The target is a deazaflavin-dependent oxidoreductase of the nitroreductase family, from the Terrabacteria group.

Target sequence: MPVIELTTIGRKSGQERAVLLTSPLQEGDTLVVVASRGGDDHHPAWYLNLVQNPQVGVVLKGQPKQQMTARVATSAERERMWPTVTATYKGYAGYQSKTDREIPLVLLEPIS

Starting nanobody, numbered sequentially along the chain: QVQLVESGGGLVQAGDSLRLACAASGITFSTYSMGWFRQAPGKEREYIARILNDGITTYYADSVKGRYTISRDNAKNTAYLQMNSLKPEDTANYYCAAQAWVRVYGSVKLRSYWGQGTQVTVSS

Folding the sequences together gives this model.
């Protein structure tokens, strides 16, 4: 699983907020990330930020930071992707079992 | 030099409407997302509305959803915030912001500009 640095715009501050994430699935140049927060009942801050401000910065494997558009996977997309996501890292199934919230998948799509 | 100038604030009564405007100069307006923040005395700044440079994609804080509408007119380099059904808790300084990811040496950086703010006071 590649590691990325995701930079979101803070939903209160309007300033850059960076986190390190793994991407368990890629579809072309789209990176899929998991808003698991280790199975916590609350969404991670980076997820809440990108829902409000979907223009994000992404650093992949030491490459220069690139702008991407974040989008929350639809229910159909999540249903399709989840088997691959959990096959790549079984811990995501464990995280989902710890909470009643449906852990979102987020698609980081290139700007065209 | 970049300037964002807010206008349209004032003193109104609960239930009233106001329309804020943010006139921008010194930027390529159509490449920036526009947003509105507010800050009441003693409170943290709150990002309340955003419209992307496509002029279509918008986002609102839950506290204002359904009451506020953000829009933009790229020909006039101006963003607007229509505020309806105002409540005393909407009393704040309202700031516009222009933000874009800009390319610098093959990388991108978030470039941000903020206005000076316009006061909105809603009396009961």
């Amino acid at each position: 699983m590649p590691v990325i640095e995701l930079t979101t715009i803070g939903r209160k501050s309007g300033q850059e907020r960076a986190v390190l994430l793994t991407s368990p699935l890629q579809e072309g140049d789209t990176l899929v990330v998991v808003a698991s927060r280790g199975g916590d009942d609350h969404h991670p801050a980076w997820y809440l930020n990108l829902v409000q401000n979907p223009q994000v910065g992404v650093v992949l494997k030491g490459q220069p930071k690139q702008q991407m558009t974040a989008r929350v996977a639809t229910s159909a997309e999540r249903e399709r992707m989840w088997p691959t996501v959990t096959a790549t890292y079984k811990g995501y199934a464990g995280y989902q079992s710890k909470t009643d919230r449906e852990i979102p998948l987020v698609l980081l799509e290139p700007i065209s | 030099q970049v300037q964002l100038v807010e206008s349209g604030g004032g003193l109104v009564q609960a239930g009233d409407s106001l329309r804020l405007a943010c006139a921008a100069s010194g930027i390529t307006f159509s490449t920036y997302s526009m947003g509105w923040f507010r800050q009441a005395p003693g409170k943290e700044r709150e990002y309340i509305a955003r419209i992307l440079n496509d002029g279509i994609t918008t986002y609102y804080a839950d506290s204002v959803k359904g009451r506020y509408t953000i829009s933009r007119d790229n020909a006039k380099n101006t963003a607007y915030l229509q505020m309806n059904s105002l409540k005393p808790e909407d009393t704040a300084n309202y700031y516009c912001a222009a933000q874009a990811w800009v390319r610098v040496y093959g990388s991108v950086k978030l470039r941000s500009y903020w206005g000076q703010g316009t006061q909105v006071t809603v009396s009961s």

All structures and binding changes here are computed, not measured, and reflect how a prediction model rates each variant's interface.

Consider R50K+S107K. In the nanobody's CDR2, R50 hydrogen bonds to the target's N53 and rests against it, while S107 in CDR3 hydrogen bonds to the backbone of target K65. Relative to the starting design, predicted affinity drops sharply. The model cannot place this variant reliably, so there are no new contacts to read. Lysine lacks arginine's flat, hydrogen-bonding head and is much longer than serine, so either mutation could be responsible. The starting sequence remains the working design.

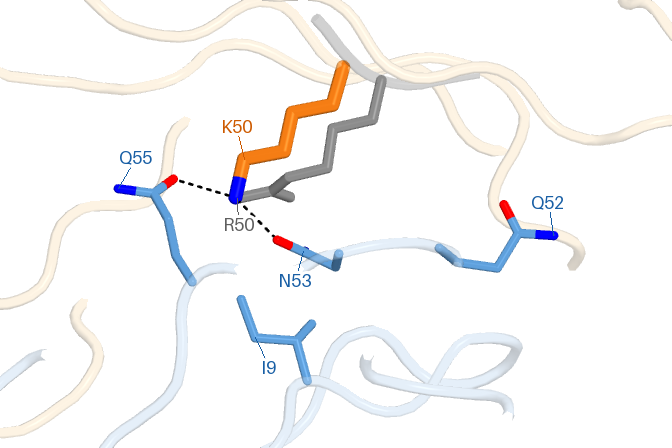
R50K, with the old side chain in gray, the new one in orange, and target residues I9, Q52, N53 and Q55 in blue. These views use one predicted model apiece and draw its polar contacts as dashes; only those that persist from model to model count as bonds in the text.

Next is K109R, at a CDR3 residue that only grazes the target's E16. From what the model says, it likely has little effect on binding. Arginine grazes E16 just as lysine did. Swapping one long, positive side chain for another at the edge of the interface seems to matter little, and K109 stays.

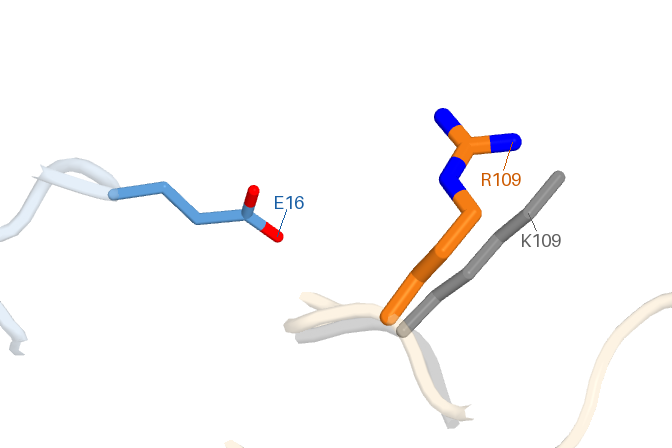
K109R beside target E16.

R50Q+V108T changes the arginine that meets target N53, along with a CDR3 valine that pairs backbone to backbone with target K65 and lies against K65, Q66 and Q67. The predicted outcome is a large loss of affinity. Q50 still hydrogen bonds to N53 but no longer packs against it. T108 bonds to the backbone of K65 but lets go of Q66 and Q67, and the nanobody's W101 and S107 lose their bonds to the target backbone. Both loops appear to loosen, though the pair doesn't tell us which mutation is to blame. Neither is kept.

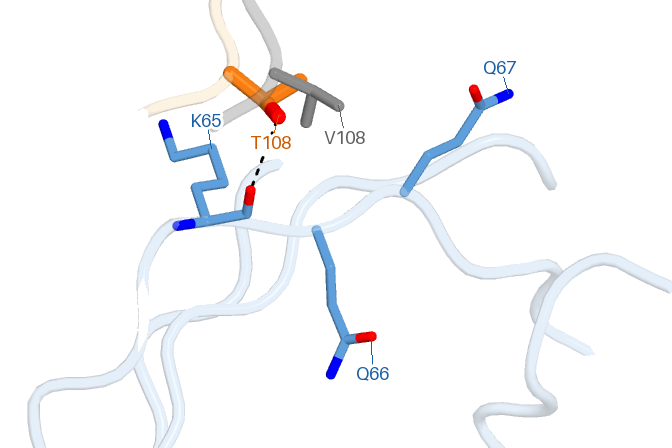
V108T with target K65, Q66 and Q67.

G106 in CDR3 sits just within reach of the target's P64, K65 and Q66. If G106D is made, binding is predicted to be better. The aspartate settles against P64, although the nanobody's L110 loses a backbone hydrogen bond to target E16. Glycine has no side chain and is very flexible, so the gain may come from the added contact, a steadier loop, or both. G106D joins the working design.

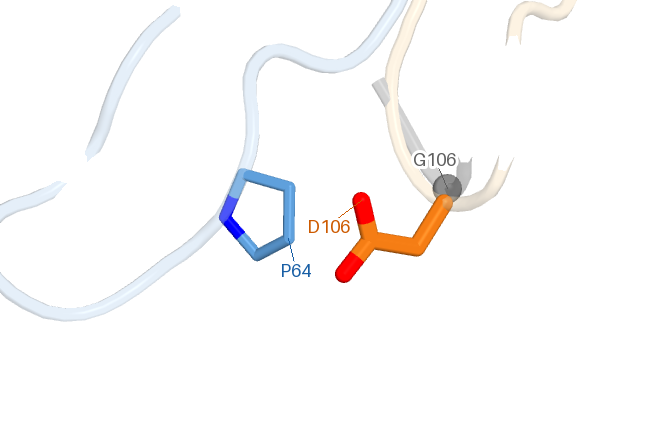
G106D next to target P64.

Now take Y59L in CDR2, where the tyrosine leans on the target's Q52. Compared with the working design, modelled affinity rises. Leucine lies against target P54 instead, and the surrounding contacts shift. The nanobody's E44 forms a salt bridge with target K12, its Y47 trades target R11 for Q52, and its own N53 hydrogen bonds to target Q55. Framework residue F37 comes away from target S13 and G14. The smaller side chain may let the nanobody seat itself differently, and Y59L is carried forward.

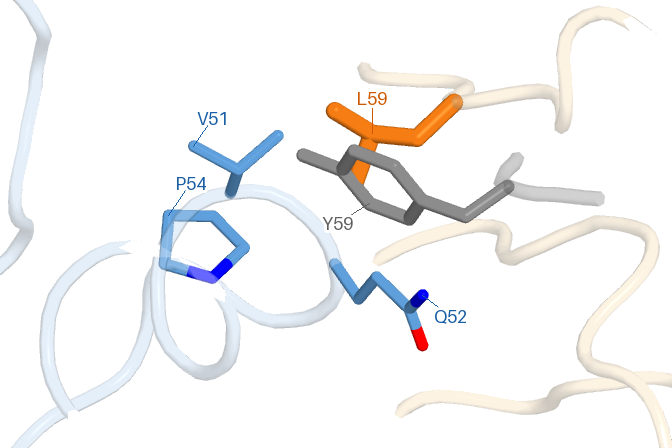
Y59L with target V51, Q52 and P54.

Q99F replaces a CDR3 glutamine that hydrogen bonds to the target's N53. The model suggests that this weakens binding. Phenylalanine packs against target I9 and G14, and the nanobody's S33 gains a bond to target Q55, but its W101 loses touch with I9. In this setting, the new hydrophobic contact apparently doesn't make up for what is given away. The working design keeps Q99.

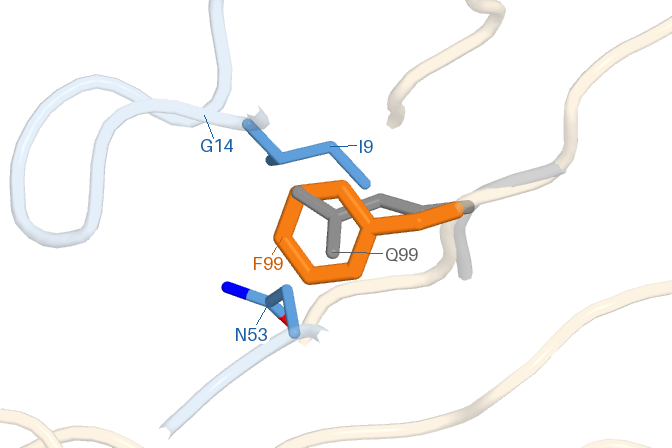
Q99F with target I9, G14 and N53.

T57S removes a methyl group from a CDR2 residue with no lasting contact with the target. The prediction is a loss of affinity. Serine makes no lasting contact either, but its neighbors shift: R50 stops packing on target N53, L59 moves from target P54 to Q52, and the nanobody's N53 loses its bond to target Q55. Any effect is presumably indirect, through the shape of the loop. The mutation is set aside.

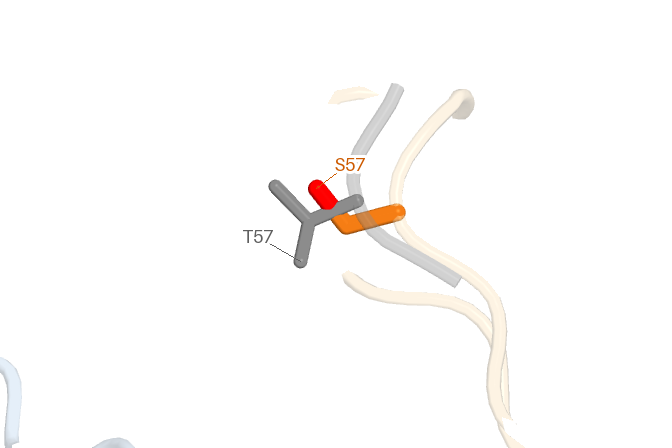
T57S, with no target residue close enough to be drawn.

L110 in CDR3 lies across the target's I9, Q15 and E16, and its backbone hydrogen bonds to E16. With L110I, binding is expected to be poorer. Isoleucine holds on to I9 and E16 but misses Q15, and the nanobody's S107 loses its bond to the backbone of target K65. The two side chains are the same size but branch at different points, so shape seems to count here as well as hydrophobicity. Leucine stays.

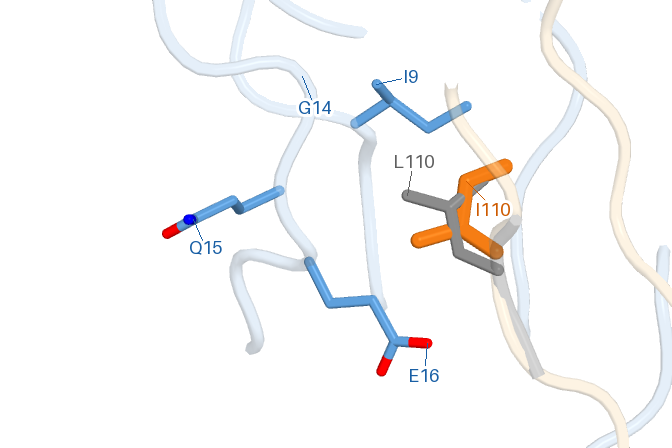
L110I with target I9, G14, Q15 and E16.

Consider Q99F+D106G. Q99 bonds to the target's N53, while D106 rests on target P64 and now also bonds through its backbone to Q66. Predicted affinity falls below that of the working design. F99 again finds I9 and G14 as W101 leaves I9. G106 only brushes P64 and K65, and the nanobody's R103 and S112 lose their bonds to target Q66 and G14, respectively. The decline fits the earlier results at both positions, and neither mutation is adopted.

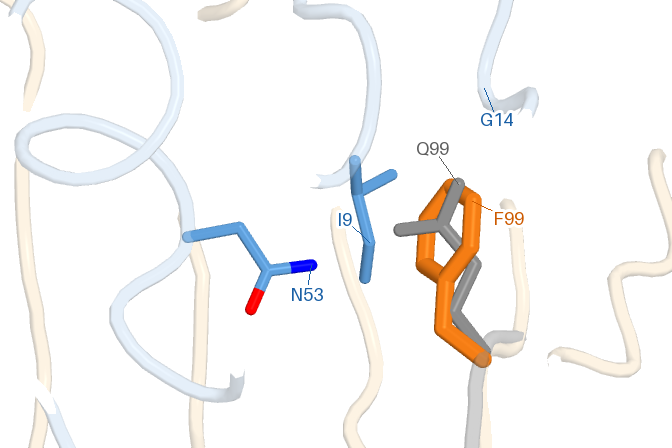
Q99F, from the Q99F+D106G variant, with target I9, G14 and N53.

L52V+Q99W shortens a CDR2 leucine that packs against target P54 and Q55, and enlarges the residue that bonds to target N53. According to the model, binding is likely much weaker. Valine makes no steady contact, and tryptophan reaches I9 while W101 loses it. The nanobody's L59 also slips from P54 to Q52, and its N53 lets go of Q55. A gap at position 52 and crowding at 99 are both plausible causes, but they can't be separated here. The pair is dropped.

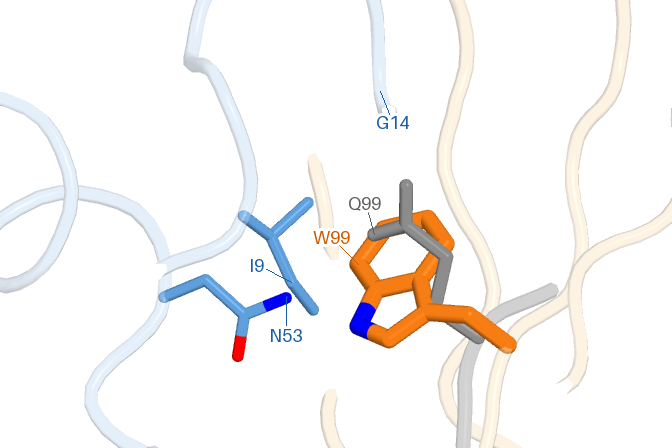
Q99W with target I9, G14 and N53.

V108D puts a charge on the residue that pairs with the backbone of target K65 and packs against K65 and Q66. The computed result is lower affinity. Aspartate keeps the backbone pairing and the Q66 contact, and adds a hydrogen bond to the backbone of Q67. However, it stops packing on K65, the nanobody's S107 loses its bond there, and W101 shifts from target I9 and E16 toward K65. The new bond may not repay the cost of partly burying a charge, so valine stays.

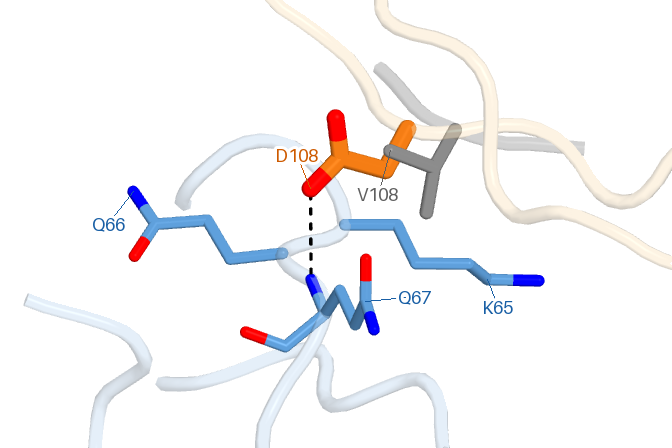
V108D with target K65, Q66 and Q67.

V108L tries a larger hydrophobic side chain against the same target residues, K65 and Q66. If it is made, binding is predicted to be poorer. Leucine touches K65, Q66 and Q67, but the backbone pairing with K65 disappears. The nanobody's R103 picks up a bond to that backbone, while D106 loses P64 and Q66, and W101 loses G57. Valine is compact and favors an extended backbone, which may suit this spot better than either extra bulk or polarity. It stays in the working design.

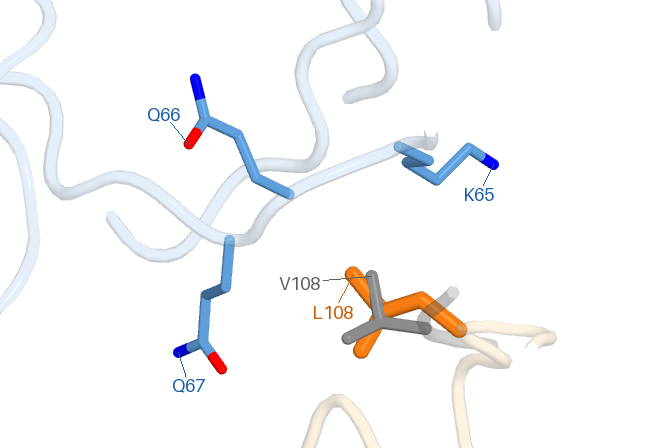
V108L with target K65, Q66 and Q67.

Now consider R50Q alone. In the working design, this arginine bonds to the backbone of target Q52 and packs against target N53. Modelled affinity is greatly lowered. Glutamine bonds to N53 but reproduces neither of those contacts. The nanobody gains contacts around target R11 and G14, while its L52, N53 and W101 lose theirs with target P54, Q55 and I9, respectively. This mutation is enough for a large predicted loss, which suggests that arginine's reach and broad head help hold the pose. R50 is retained.

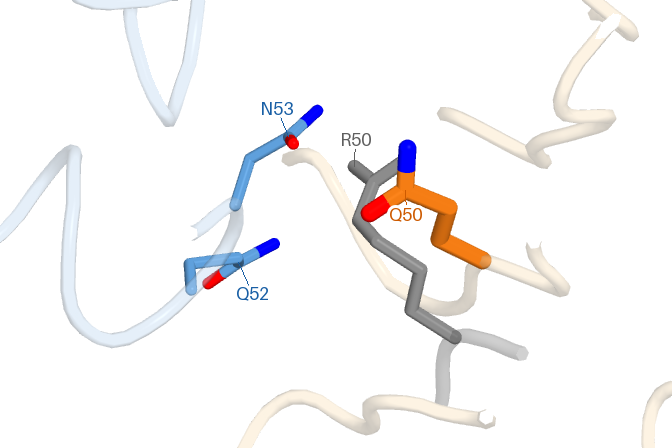
R50Q with target Q52 and N53.

S33N lengthens a CDR1 residue that has only glancing contact with the target's N53 and Q55. From what the model says, it likely diminishes binding. Asparagine does hydrogen bond to Q55, but the nanobody's E44 loses its salt bridge to target K12, and Y47 and R50 both lose their contacts with target Q52. Making room for the new bond may nudge the nanobody away from more useful ones. S33 stays.

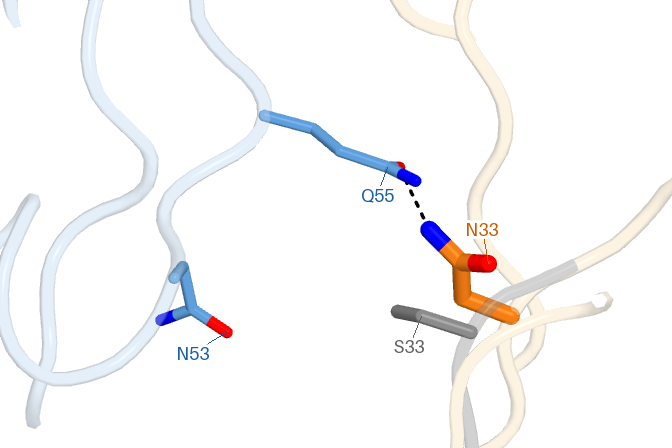
S33N with target N53 and Q55.

T57S+Q99F combines the mutation at the CDR2 threonine, which has no steady target contact, with the one at the glutamine that bonds to target N53. The predicted outcome is a gain of affinity, even though each was unfavorable alone. F99 packs against I9 and G14 as before, and S57 still makes no lasting contact. Meanwhile R50, L59 and W101 stop packing on target N53, P54 and I9, respectively. These contacts don't explain the gain, which belongs to the combination. Both mutations enter the working design.

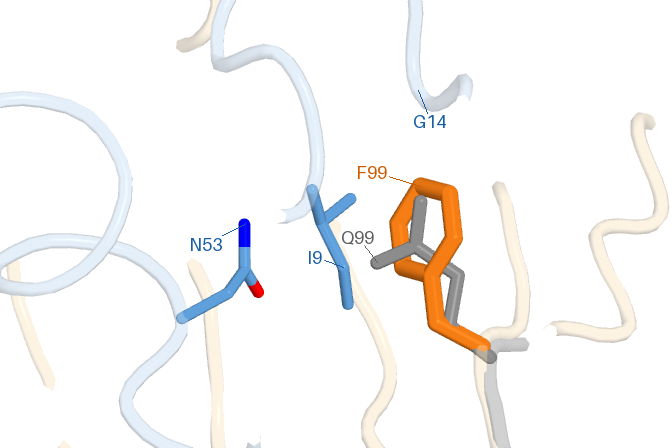
Q99F, from the T57S+Q99F variant, with target I9, G14 and N53.

L59Y+D106G restores two starting residues. L59 currently rests on the target's Q52, and D106 touches P64 and bonds to Q66. With both reversed, binding is expected to be poorer. Tyrosine keeps the Q52 contact and glycine keeps the backbone bond to Q66, but the packing on P64 is gone. The nanobody gains some contacts around target N53 to Q55, while its L110 loses Q15 and S112 loses its bond to G14. The result agrees with the earlier gains from L59 and D106, and both remain.

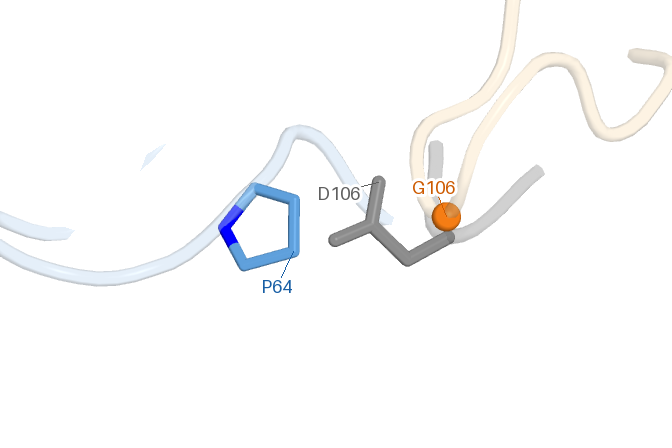
D106G next to target P64.

Consider W101F+S107P, both in CDR3. W101 spreads over the target's T7, E16, Q55, V56, G57 and Q67 and hydrogen bonds to the backbone of Q55, while S107 bonds to the backbone of K65. Predicted affinity falls steeply. Phenylalanine covers much the same patch, with I9 in place of E16, and bonds to Q55 through its own backbone, but it lacks tryptophan's ring NH. Proline packs against P64 and K65 but cannot donate a hydrogen bond, and it restricts the loop. Either change could account for the loss, and neither is kept.

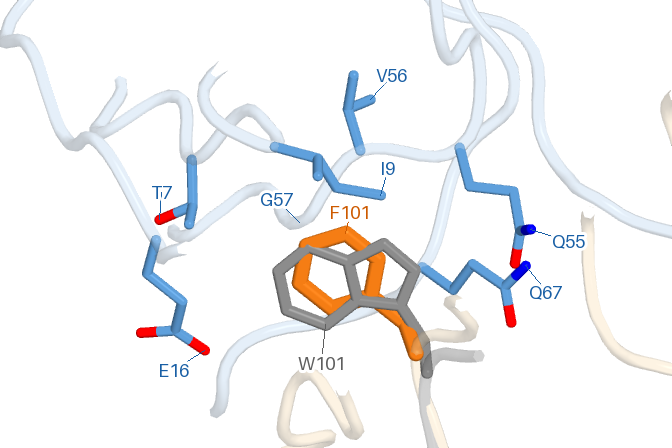
W101F with target T7, I9, E16, Q55, V56, G57 and Q67.

L110H places a polar ring where leucine covers the target's I9, Q15 and E16. The model indicates that binding is likely far weaker. Histidine keeps I9, E16 and the backbone bond but, like isoleucine, misses Q15. The nanobody's F99 also loses target I9 and G14, and S112 loses its bond to G14. Leucine's shape and nonpolar surface seem to support this whole cluster, so it stays.

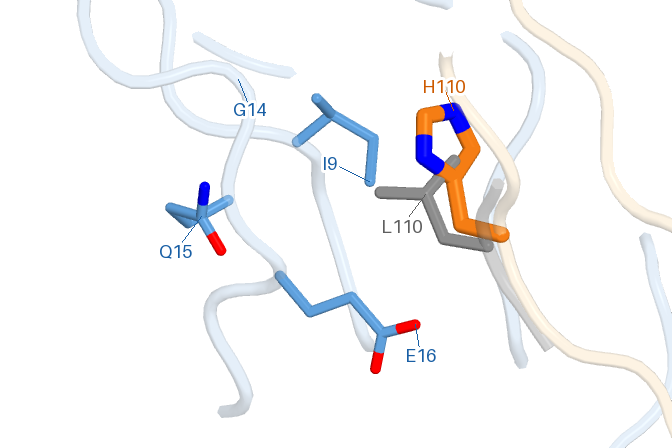
L110H with target I9, G14, Q15 and E16.

F99Q+D106G reverses the residue that packs on target I9 and G14 and the one that meets target P64 and Q66. The prediction is a loss of affinity. Glutamine touches I9 but not G14, and glycine only skims P64 and K65, without the bond to Q66. Reduced contact at both sites is a likely reason, though their shares are unknown. The working design is unchanged.

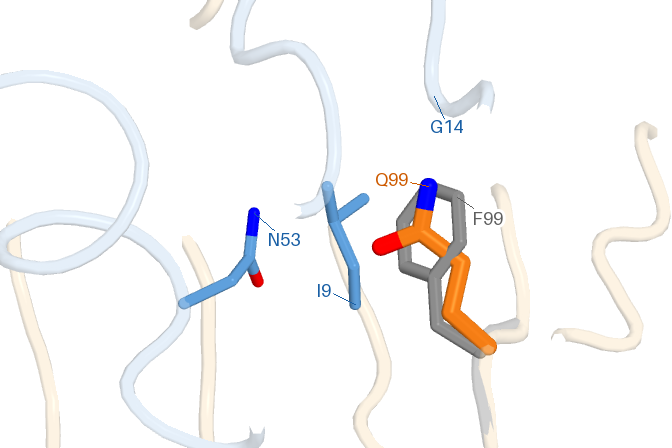
F99Q with target I9, G14 and N53.

The best design overall carries T57S+Y59L+Q99F+G106D. It is predicted to bind far better than the starting nanobody, and the model is confident about its interface.

Final sequence: QVQLVESGGGLVQAGDSLRLACAASGITFSTYSMGWFRQAPGKEREYIARILNDGISTLYADSVKGRYTISRDNAKNTAYLQMNSLKPEDTANYYCAAFAWVRVYDSVKLRSYWGQGTQVTVSS

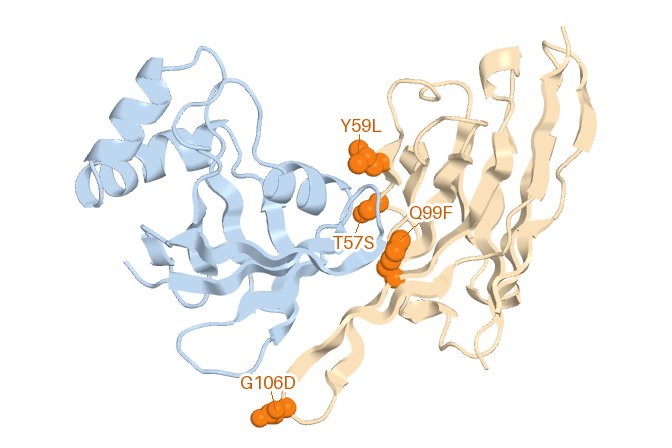
The final complex, with the target in pale blue, the nanobody in pale orange, and the side chains that differ from the start as orange spheres.

For this target, the predictions favor a CDR3 that combines well-fitted hydrophobic side chains with hydrogen bonds to the target's backbone. W101 covers the strand surface around target T7, Q55 to G57 and Q67, although it was never changed on its own. Position 110 prefers leucine against target I9, Q15 and E16. Beside it, phenylalanine at 99 covers I9 and G14, but it was favored only together with serine at 57. Along the target's P64 to Q66, the preferred residues are aspartate rather than glycine at 106 and a compact valine at 108, with S107 and R103 supplying hydrogen bonds.

At the target's V51 to P54, the predictions favor arginine at nanobody position 50 and leucine over tyrosine at 59. L52 and Y47 add packing there, and E44 pairs with target K12. Position 109, at the edge, accepts lysine or arginine.

They argue against replacing R50, adding charge or bulk at 108, putting isoleucine or histidine at 110, and lengthening S33 to asparagine. A new hydrogen bond or a larger side chain is no guarantee of a predicted gain here, especially when it disturbs the contacts around it.